The starting design is an 83-residue, three-helix minibinder set against an ORF6C domain-containing protein from Bacillus. All structures and outcomes described here are computed predictions, and none has been measured.

Target sequence: MNELKVFNKNGQLLVESREVAEMVDKRHADLLRSIENYIQVLENAKLRSQDFFIETNYTTEGNNKVYKNYLLTRKGCDMVANKLTGEKGVLFTAAYVTRFEEMENVLKQRNLQAPTNPFDQIQLLALGTTQLNERVEQLEQTVNERMTVDYSQQQAIRNALSRRVYKLWDDGTVNQVVHDSKKKLFAAAWKDVKAAFAVNSYCNIRQRDFNEAISYISAWRPRLV

Starting binder sequence: SETDEQQRAFRIIIGYLEGVGGYTVDDAIAAAELLLSQLRRLQRANREFSARFGGDPDAEASLRQEIASAERLIAILERRRAQ

Structure prediction before any mutation:
């Protein structure tokens, strides 16, 4: 059984209609007529026929004529296979399913080979930055000592900030000419928290600073100006 | 605690990468997937807070960066498993 040629064009996996016709033992012209009928049905139903079949062309050696051709997506192969009966349909289905899966795995492997240092990813995940130390001999110890706040700590920080802003707003102690909405008061509070702990977002506050962050927020007041 | 879970997850991933502690690539992938699921939960919680009240405007970008790093780490580990 000839191997079905699946190729990549601009990130899309495709099979040429001439390859399909040879595999299913049909004249290419007969397959083209079937595909064109499928396209018409899809378009009448207001479906995107380009998701299944992409019109293209080819030439042959020895003449100047341009001949119609189609590139089939996996959906296009599924549609053609569903209209085949008997052994040819089974073998075609096995071929394109197997070959598409192989090529999808090849594309995944190429994407996974991008030059990325895994220890840089660990530093970003654990510490919120890669700028603290470019060379860390005891990375596990550094992670354990400098990890950023976890889910429950982040929730506690958000809740503490919400409670503080609502208390200040409801007590009427905020200059509402300067802070004319609670949203502006929230923005001011977040700005001051990030500055106080020297972080790009509250998510990057260190776990060791969590209790201090809660205390800071609980006593926070907006700047007079 | 969730902190203990995160510390153990990092120990597993680092230990696998350094060849220490007998961890497999599957152990490291499972640990990285735990970290990713926690980050996605954080992202949802942060978005809900921001929609209801007023969130830290820089938090979404920070969480997206961390999620992308977790996804890259998983991709690196999956490539090593395939070898």

Residues numbered above 100 belong to the target, and the rest to the binder. Helix 1 lays F10 and I14 on a largely hydrophobic surface that includes I122, L139, V143 and M147. Helix 2 runs past Y151 and brings F49 up to R158 and W190. The following loop places D56 beside K194, and helix 3 returns along S201 to N204 toward the target helix that begins near P118. Each trial alters the current lead, the best design up to that point.

## Trial 1: Q65→E

Q65, in helix 3, rests against the target's L124. The Q65→E variant shows essentially no change in predicted affinity, and the starting design remains the current lead. Glutamate, similar in size, keeps the L124 contact, and its charge finds no partner.

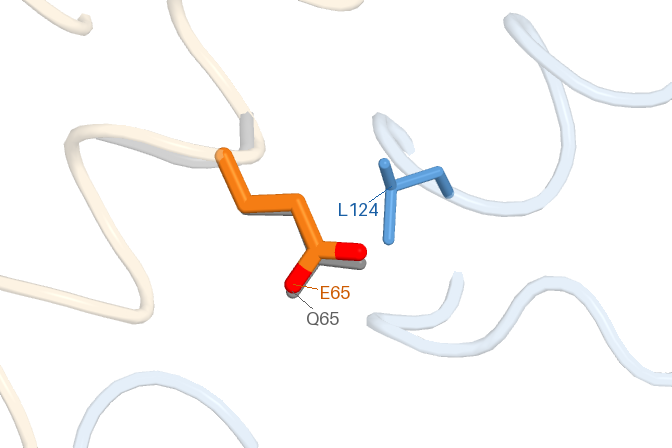
Q65→E beside L124, with the old side chain in gray, the new one in orange and the target's residues in blue. Only one of the repeated predictions is pictured each time, with dashes for its possible hydrogen bonds; some don't hold up in repeat predictions, and the text doesn't count them.

## Trial 2: T3→H, G54→K, R79→S

T3, in helix 1, hydrogen-bonds to D150 and Q207, and the backbone of loop residue G54 bonds to W190. R79, in helix 3, has no stable partner on the target. The computed verdict on these swaps is strongly detrimental. The variant cannot be placed reliably on the target. Larger side chains at 3 or 54 may disturb the hydrogen bonds there, but no swap is isolated.

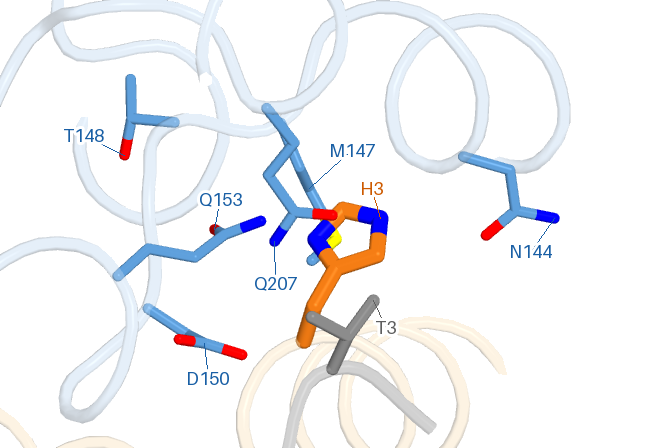
T3→H near the target's D150 and Q207, with the variant laid onto the earlier pose.

## Trial 3: E2→A, R72→V, L73→M

E2, in helix 1, lies against Y151 and the like-charged D150. In helix 3, R72 hydrogen-bonds to Q121 and L73 touches P118. Given these swaps, the variant is expected to fall short of the current lead in binding. The binder shifts, with A2 on D150, V72 on Q123, and M73 on I122 and Q123. Valine cannot replace arginine's hydrogen bond, which may contribute.

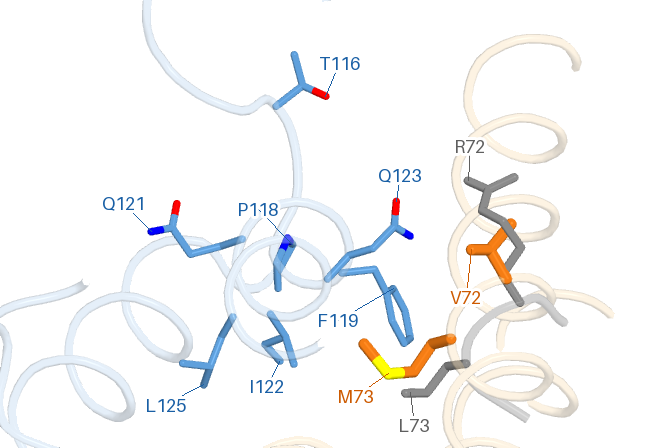
L73→M and R72→V near the target's P118, Q121, I122 and Q123.

## Trial 4: D56→N

Loop residue D56 nestles among W190, K194, S201 and Y202, forming a salt bridge with K194 and a hydrogen bond to the Y202 backbone. D56→N greatly weakens predicted affinity, leaving no dependable binding arrangement. Asparagine has nearly the same shape without the charge, so the carboxylate itself probably anchors this loop.

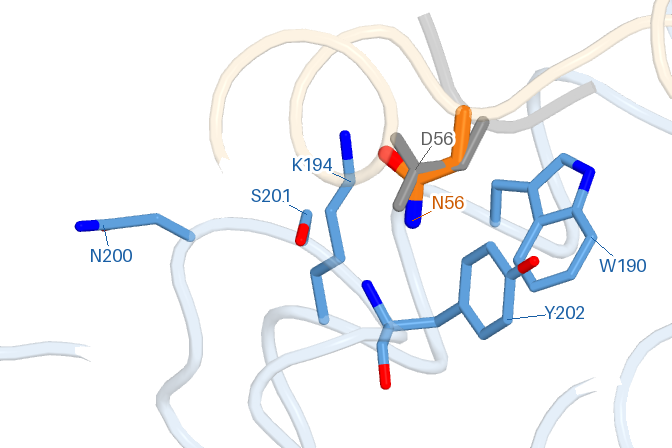
D56→N among the target's W190, K194, S201 and Y202, overlaid on the earlier pose.

## Trial 5: N46→D, F53→M, E66→K

N46, in helix 2, hydrogen-bonds to Y202, and E66, in helix 3, to N204. Loop residue F53 leans on Y166 and F186 while its backbone bonds to K183. This form of the binder is modelled to grip the target more tightly, and it becomes the current lead.

D46 keeps its bond, and M53 retains both aromatic neighbours but loses K183. K66 bonds to T148 and the C203 backbone as well as N204. The binder also shifts, moving F10 from L125 and A126 to P118 and F119. Lysine's added bonds are a plausible reason for the gain, though the swaps are not separated. The move of F10 seems insufficient alone, since it also occurs in trial 3.

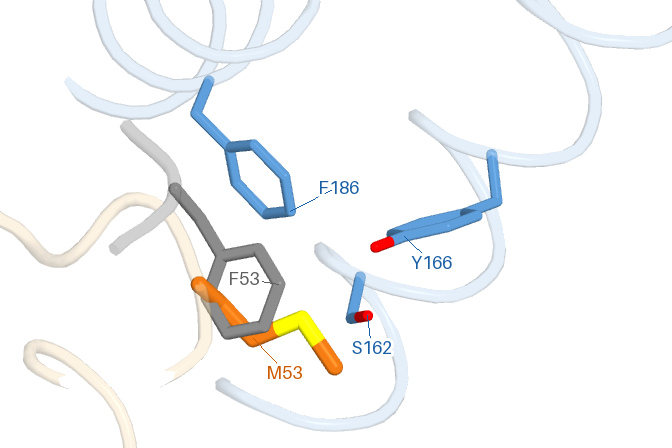
F53→M beside the target's S162, Y166 and F186.

## Trial 6: F49→L, K66→N

F49, in helix 2, lies against R158, S162 and W190, while K66 bonds to T148, C203 and N204. With these swaps, predicted affinity falls sharply, and no credible pose emerges. Leucine lacks the broad aromatic face and asparagine lacks lysine's reach and charge, so either could be responsible.

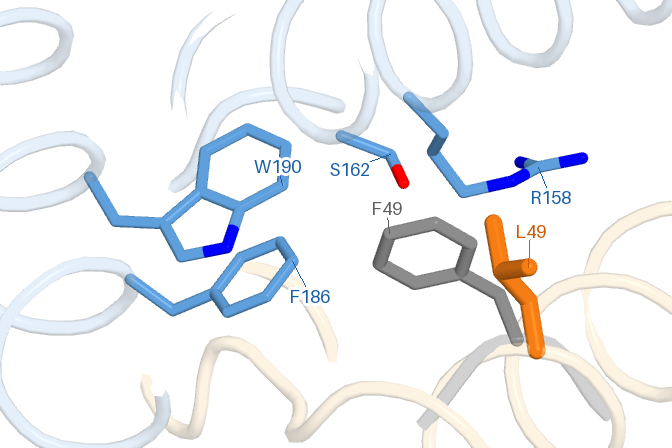
F49→L near the target's R158, S162, F186 and W190, overlaid on the earlier pose.

## Trial 7: Q65→Y

In the current lead, Q65 only grazes D120. The Q65→Y variant shows about the same computed affinity and is not kept. Tyrosine rests on D120 and hydrogen-bonds to it, but a bond at the interface's edge may do little more than replace one to water.

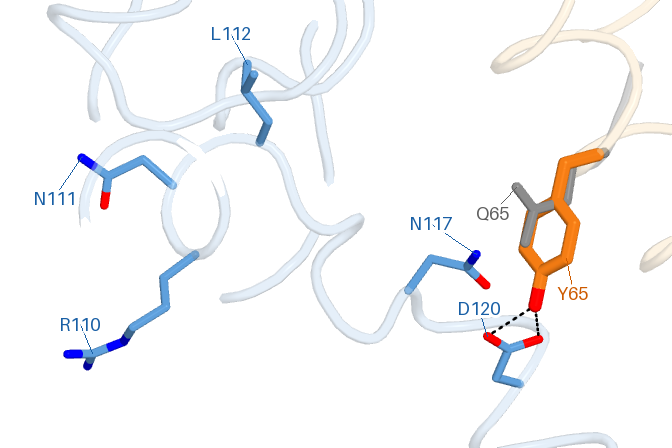
Q65→Y near the target's N117 and D120.

## Trial 8: F10→L, D46→N, S69→T

F10 spans P118, F119, I122, V143 and M147. D46 hydrogen-bonds to Y202, and S69, in helix 3, to D120. The swaps are predicted to be highly detrimental. L10 reaches only P118 and I122, whereas N46 and T69 preserve their bonds and T69 adds contact with F119 and Q123. Poorer filling of the hydrophobic site is the likeliest cause, although Q6, S62 and K66 also lose hydrogen bonds.

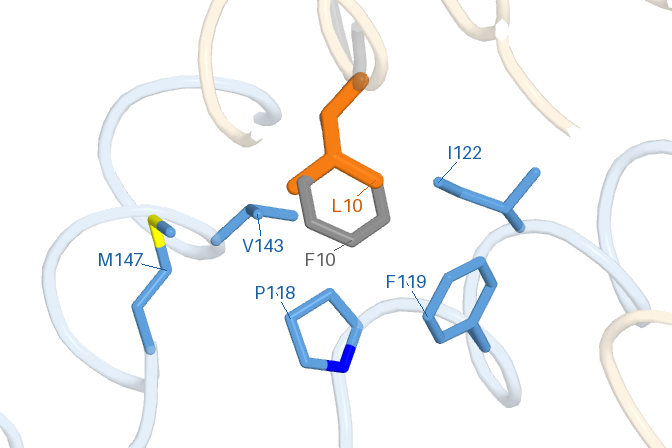
F10→L among the target's P118, F119, I122, V143 and M147.

## Trial 9: E2→K, L39→I

E2 touches D150 and Y151 and bonds to the Y151 backbone, while L39, in helix 2, meets F119. Given these swaps, the variant is expected to roughly equal the current lead, which stays in place. K2 touches D150 without forming a salt bridge, and I39 keeps F119. Relief of charge repulsion may offset the lost backbone bond, or both may matter little.

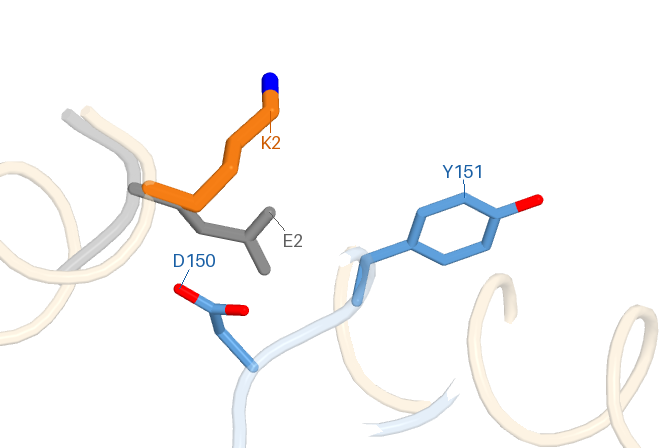
E2→K beside the target's D150 and Y151.

## Trial 10: Q6→E, S62→D, R80→L

Q6, in helix 1, touches M147 and hydrogen-bonds to Q207. In helix 3, S62 bonds to S201 and N204, and R80 to the A126 backbone. Together the swaps weaken modelled affinity. D62 keeps serine's partners, but E6 and L80 lose their predecessors' hydrogen bonds, and K66 loses those to T148 and C203. The cost may be spread across these sites.

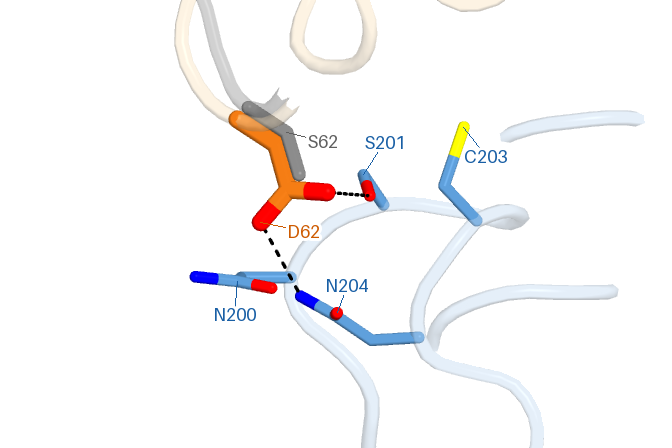
S62→D near the target's S201, C203 and N204.

## Trial 11: A45→G, S62→A

A45, in helix 2, sits against Y151, and S62 bonds to S201 and N204. The form with both swaps is predicted to hold the target more tightly and becomes the current lead. G45 and A62 merely brush the target, while D56 gains a hydrogen bond to S201. Removing the serine hydroxyl may free S201 for D56, but the part played by G45 is unknown.

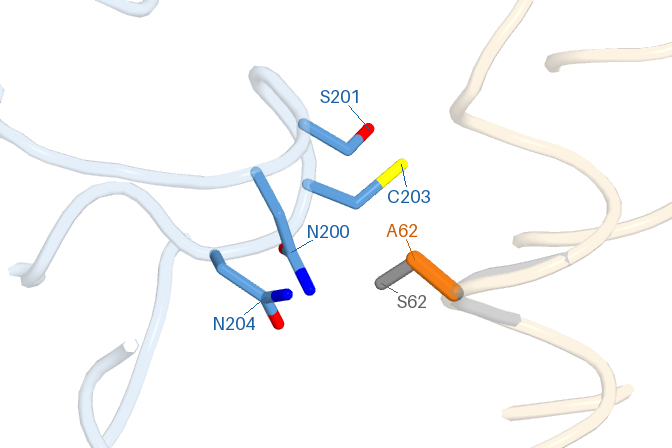
S62→A near the target's N200, S201 and N204.

## Trial 12: Q7→R

Q7, in helix 1, lies along N144 and M147. With Q7→R, computed affinity stays about where it was, and glutamine is retained. Arginine touches the same residues, suggesting that either long side chain serves and the charge adds little.

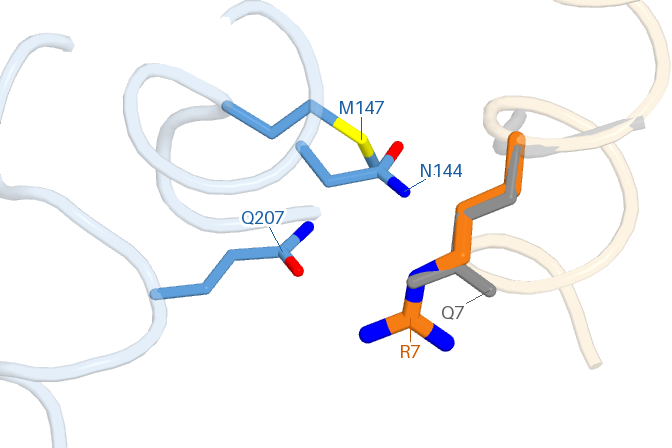
Q7→R near the target's N144, M147 and Q207.

## Trial 13: G54→P

G54 engages the target through a backbone hydrogen bond to W190. The G54→P variant shows a gain in predicted affinity and becomes the current lead. Proline preserves that bond and sets its ring against K183 and F186. The added packing probably helps, and the ring may also stiffen the loop in its bound shape.

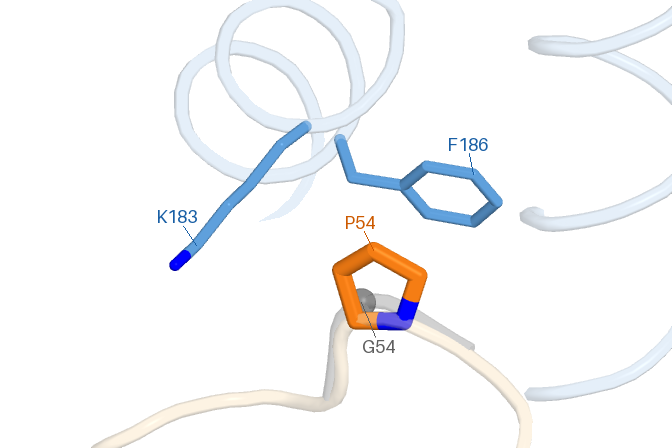
G54→P beside the target's K183 and F186.

## Trial 14: G55→F, R72→S, I76→W

Loop residue G55 skims W190. In helix 3, R72 lies against Q123 and bonds to it, and I76 covers A126 and L127. The modelled effect of these swaps is severely detrimental. F55 gains no real packing, S72 keeps only the hydrogen bond, W76 loses L127, and R80 no longer bonds to A126. Tryptophan may unseat the helix end, or the loop may need glycine's backbone freedom.

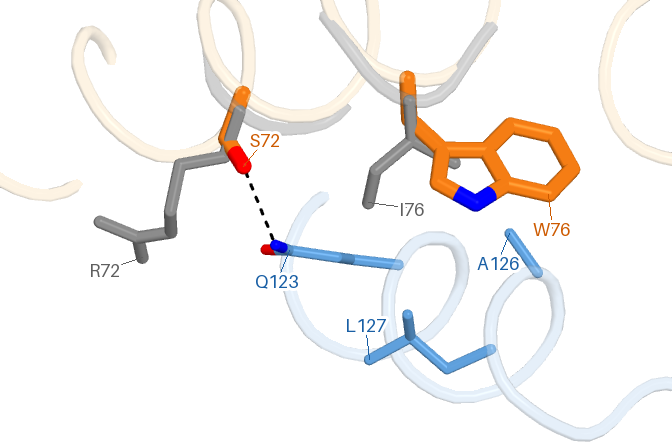
I76→W and R72→S near the target's Q123, A126 and L127.

## Trial 15: L42→N, Q65→R

L42, in helix 2, contacts D150, Y151 and Q154, while Q65 scarcely reaches D120. Given these swaps, binding is expected to about match the current lead, and neither is kept. N42 still meets Y151 and Q154, and R65 finds no lasting partner. This fairly polar patch apparently accepts an amide about as well as leucine.

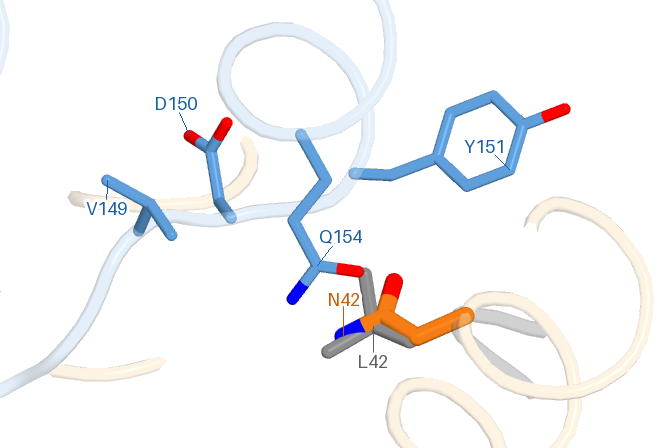
L42→N near the target's D150, Y151 and Q154.

## Trial 16: F49→G, M53→Q, D56→T

F49 rests on R158 and S162, and M53 on Y166 and F186. D56 pairs with K194 and bonds to S201 and Y202. The swaps drastically weaken predicted affinity, and the binder's position becomes uncertain. Losing the ring and the carboxylate is consistent with trials 6 and 4, though their shares cannot be separated from that of M53→Q.

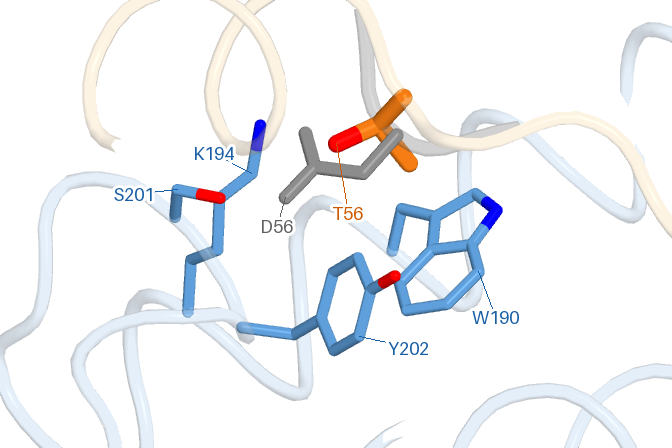
D56→T among the target's W190, K194, S201 and Y202, overlaid on the earlier pose.

## Trial 17: T3→S, P54→L

T3 hydrogen-bonds to D150, and P54 touches K183 and F186 while its backbone bonds to W190. This form is modelled to grip the target far less tightly. The binder shifts, neither new residue holds a stable contact, and M53 leaves F186. Losing proline's restraint on the loop is a plausible cause, but T3→S may also contribute.

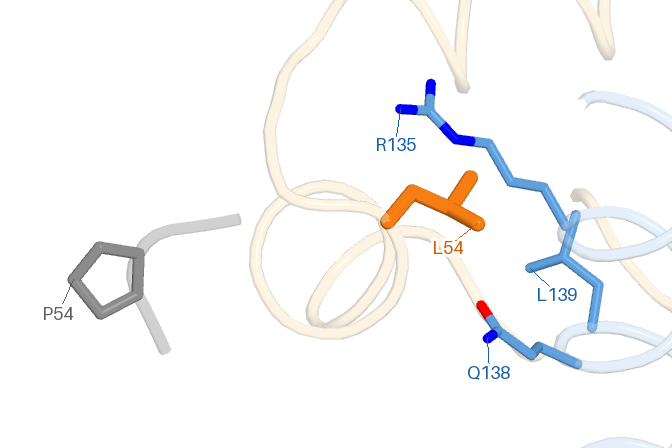
P54→L with the target's R135, Q138 and L139, the old binder laid onto the new pose.

## The resulting design

The best design is the lead from trial 13, carrying A45→G, N46→D, F53→M, G54→P, S62→A and E66→K. It is predicted to bind far better than the start, and its interface is modelled with confidence.

Final binder sequence: SETDEQQRAFRIIIGYLEGVGGYTVDDAIAAAELLLSQLRRLQRGDREFSARMPGDPDAEAALRQKIASAERLIAILERRRAQ

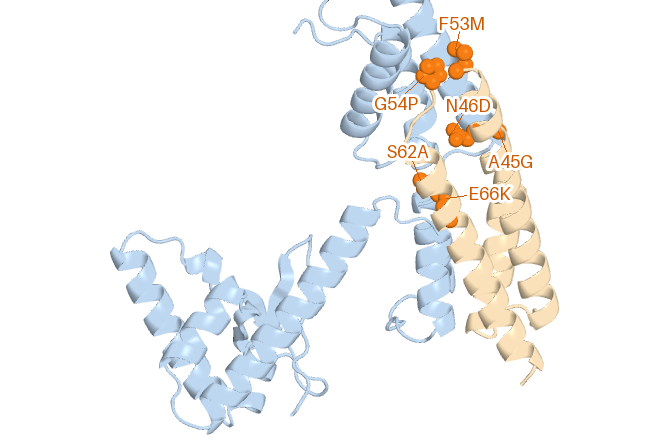
The final complex, with the target in pale blue, the binder in pale orange and the side chains that differ from the start as orange spheres.

## What this target wants

The clearest predictions, from single swaps, concern the binder's loop. They favor aspartate at 56, facing the target's K194, S201 and Y202, and proline at 54 against K183 and F186.

Combined swaps give less certain support to phenylalanine at 10 for the hydrophobic surface around I122, phenylalanine at 49 beside R158, and lysine at 66 to reach T148, C203 and N204. They also favor alanine at 62 together with glycine at 45, and keeping T3, R72, I76 and R80. Positions 7 and 65, and apparently 2, 39 and 42, tolerate the swaps tried without benefit.

Above all, the predictions argue against neutralizing D56. More tentatively, they disfavor shrinking F10 or F49, putting long or bulky side chains at 54 and 55, and enlarging I76.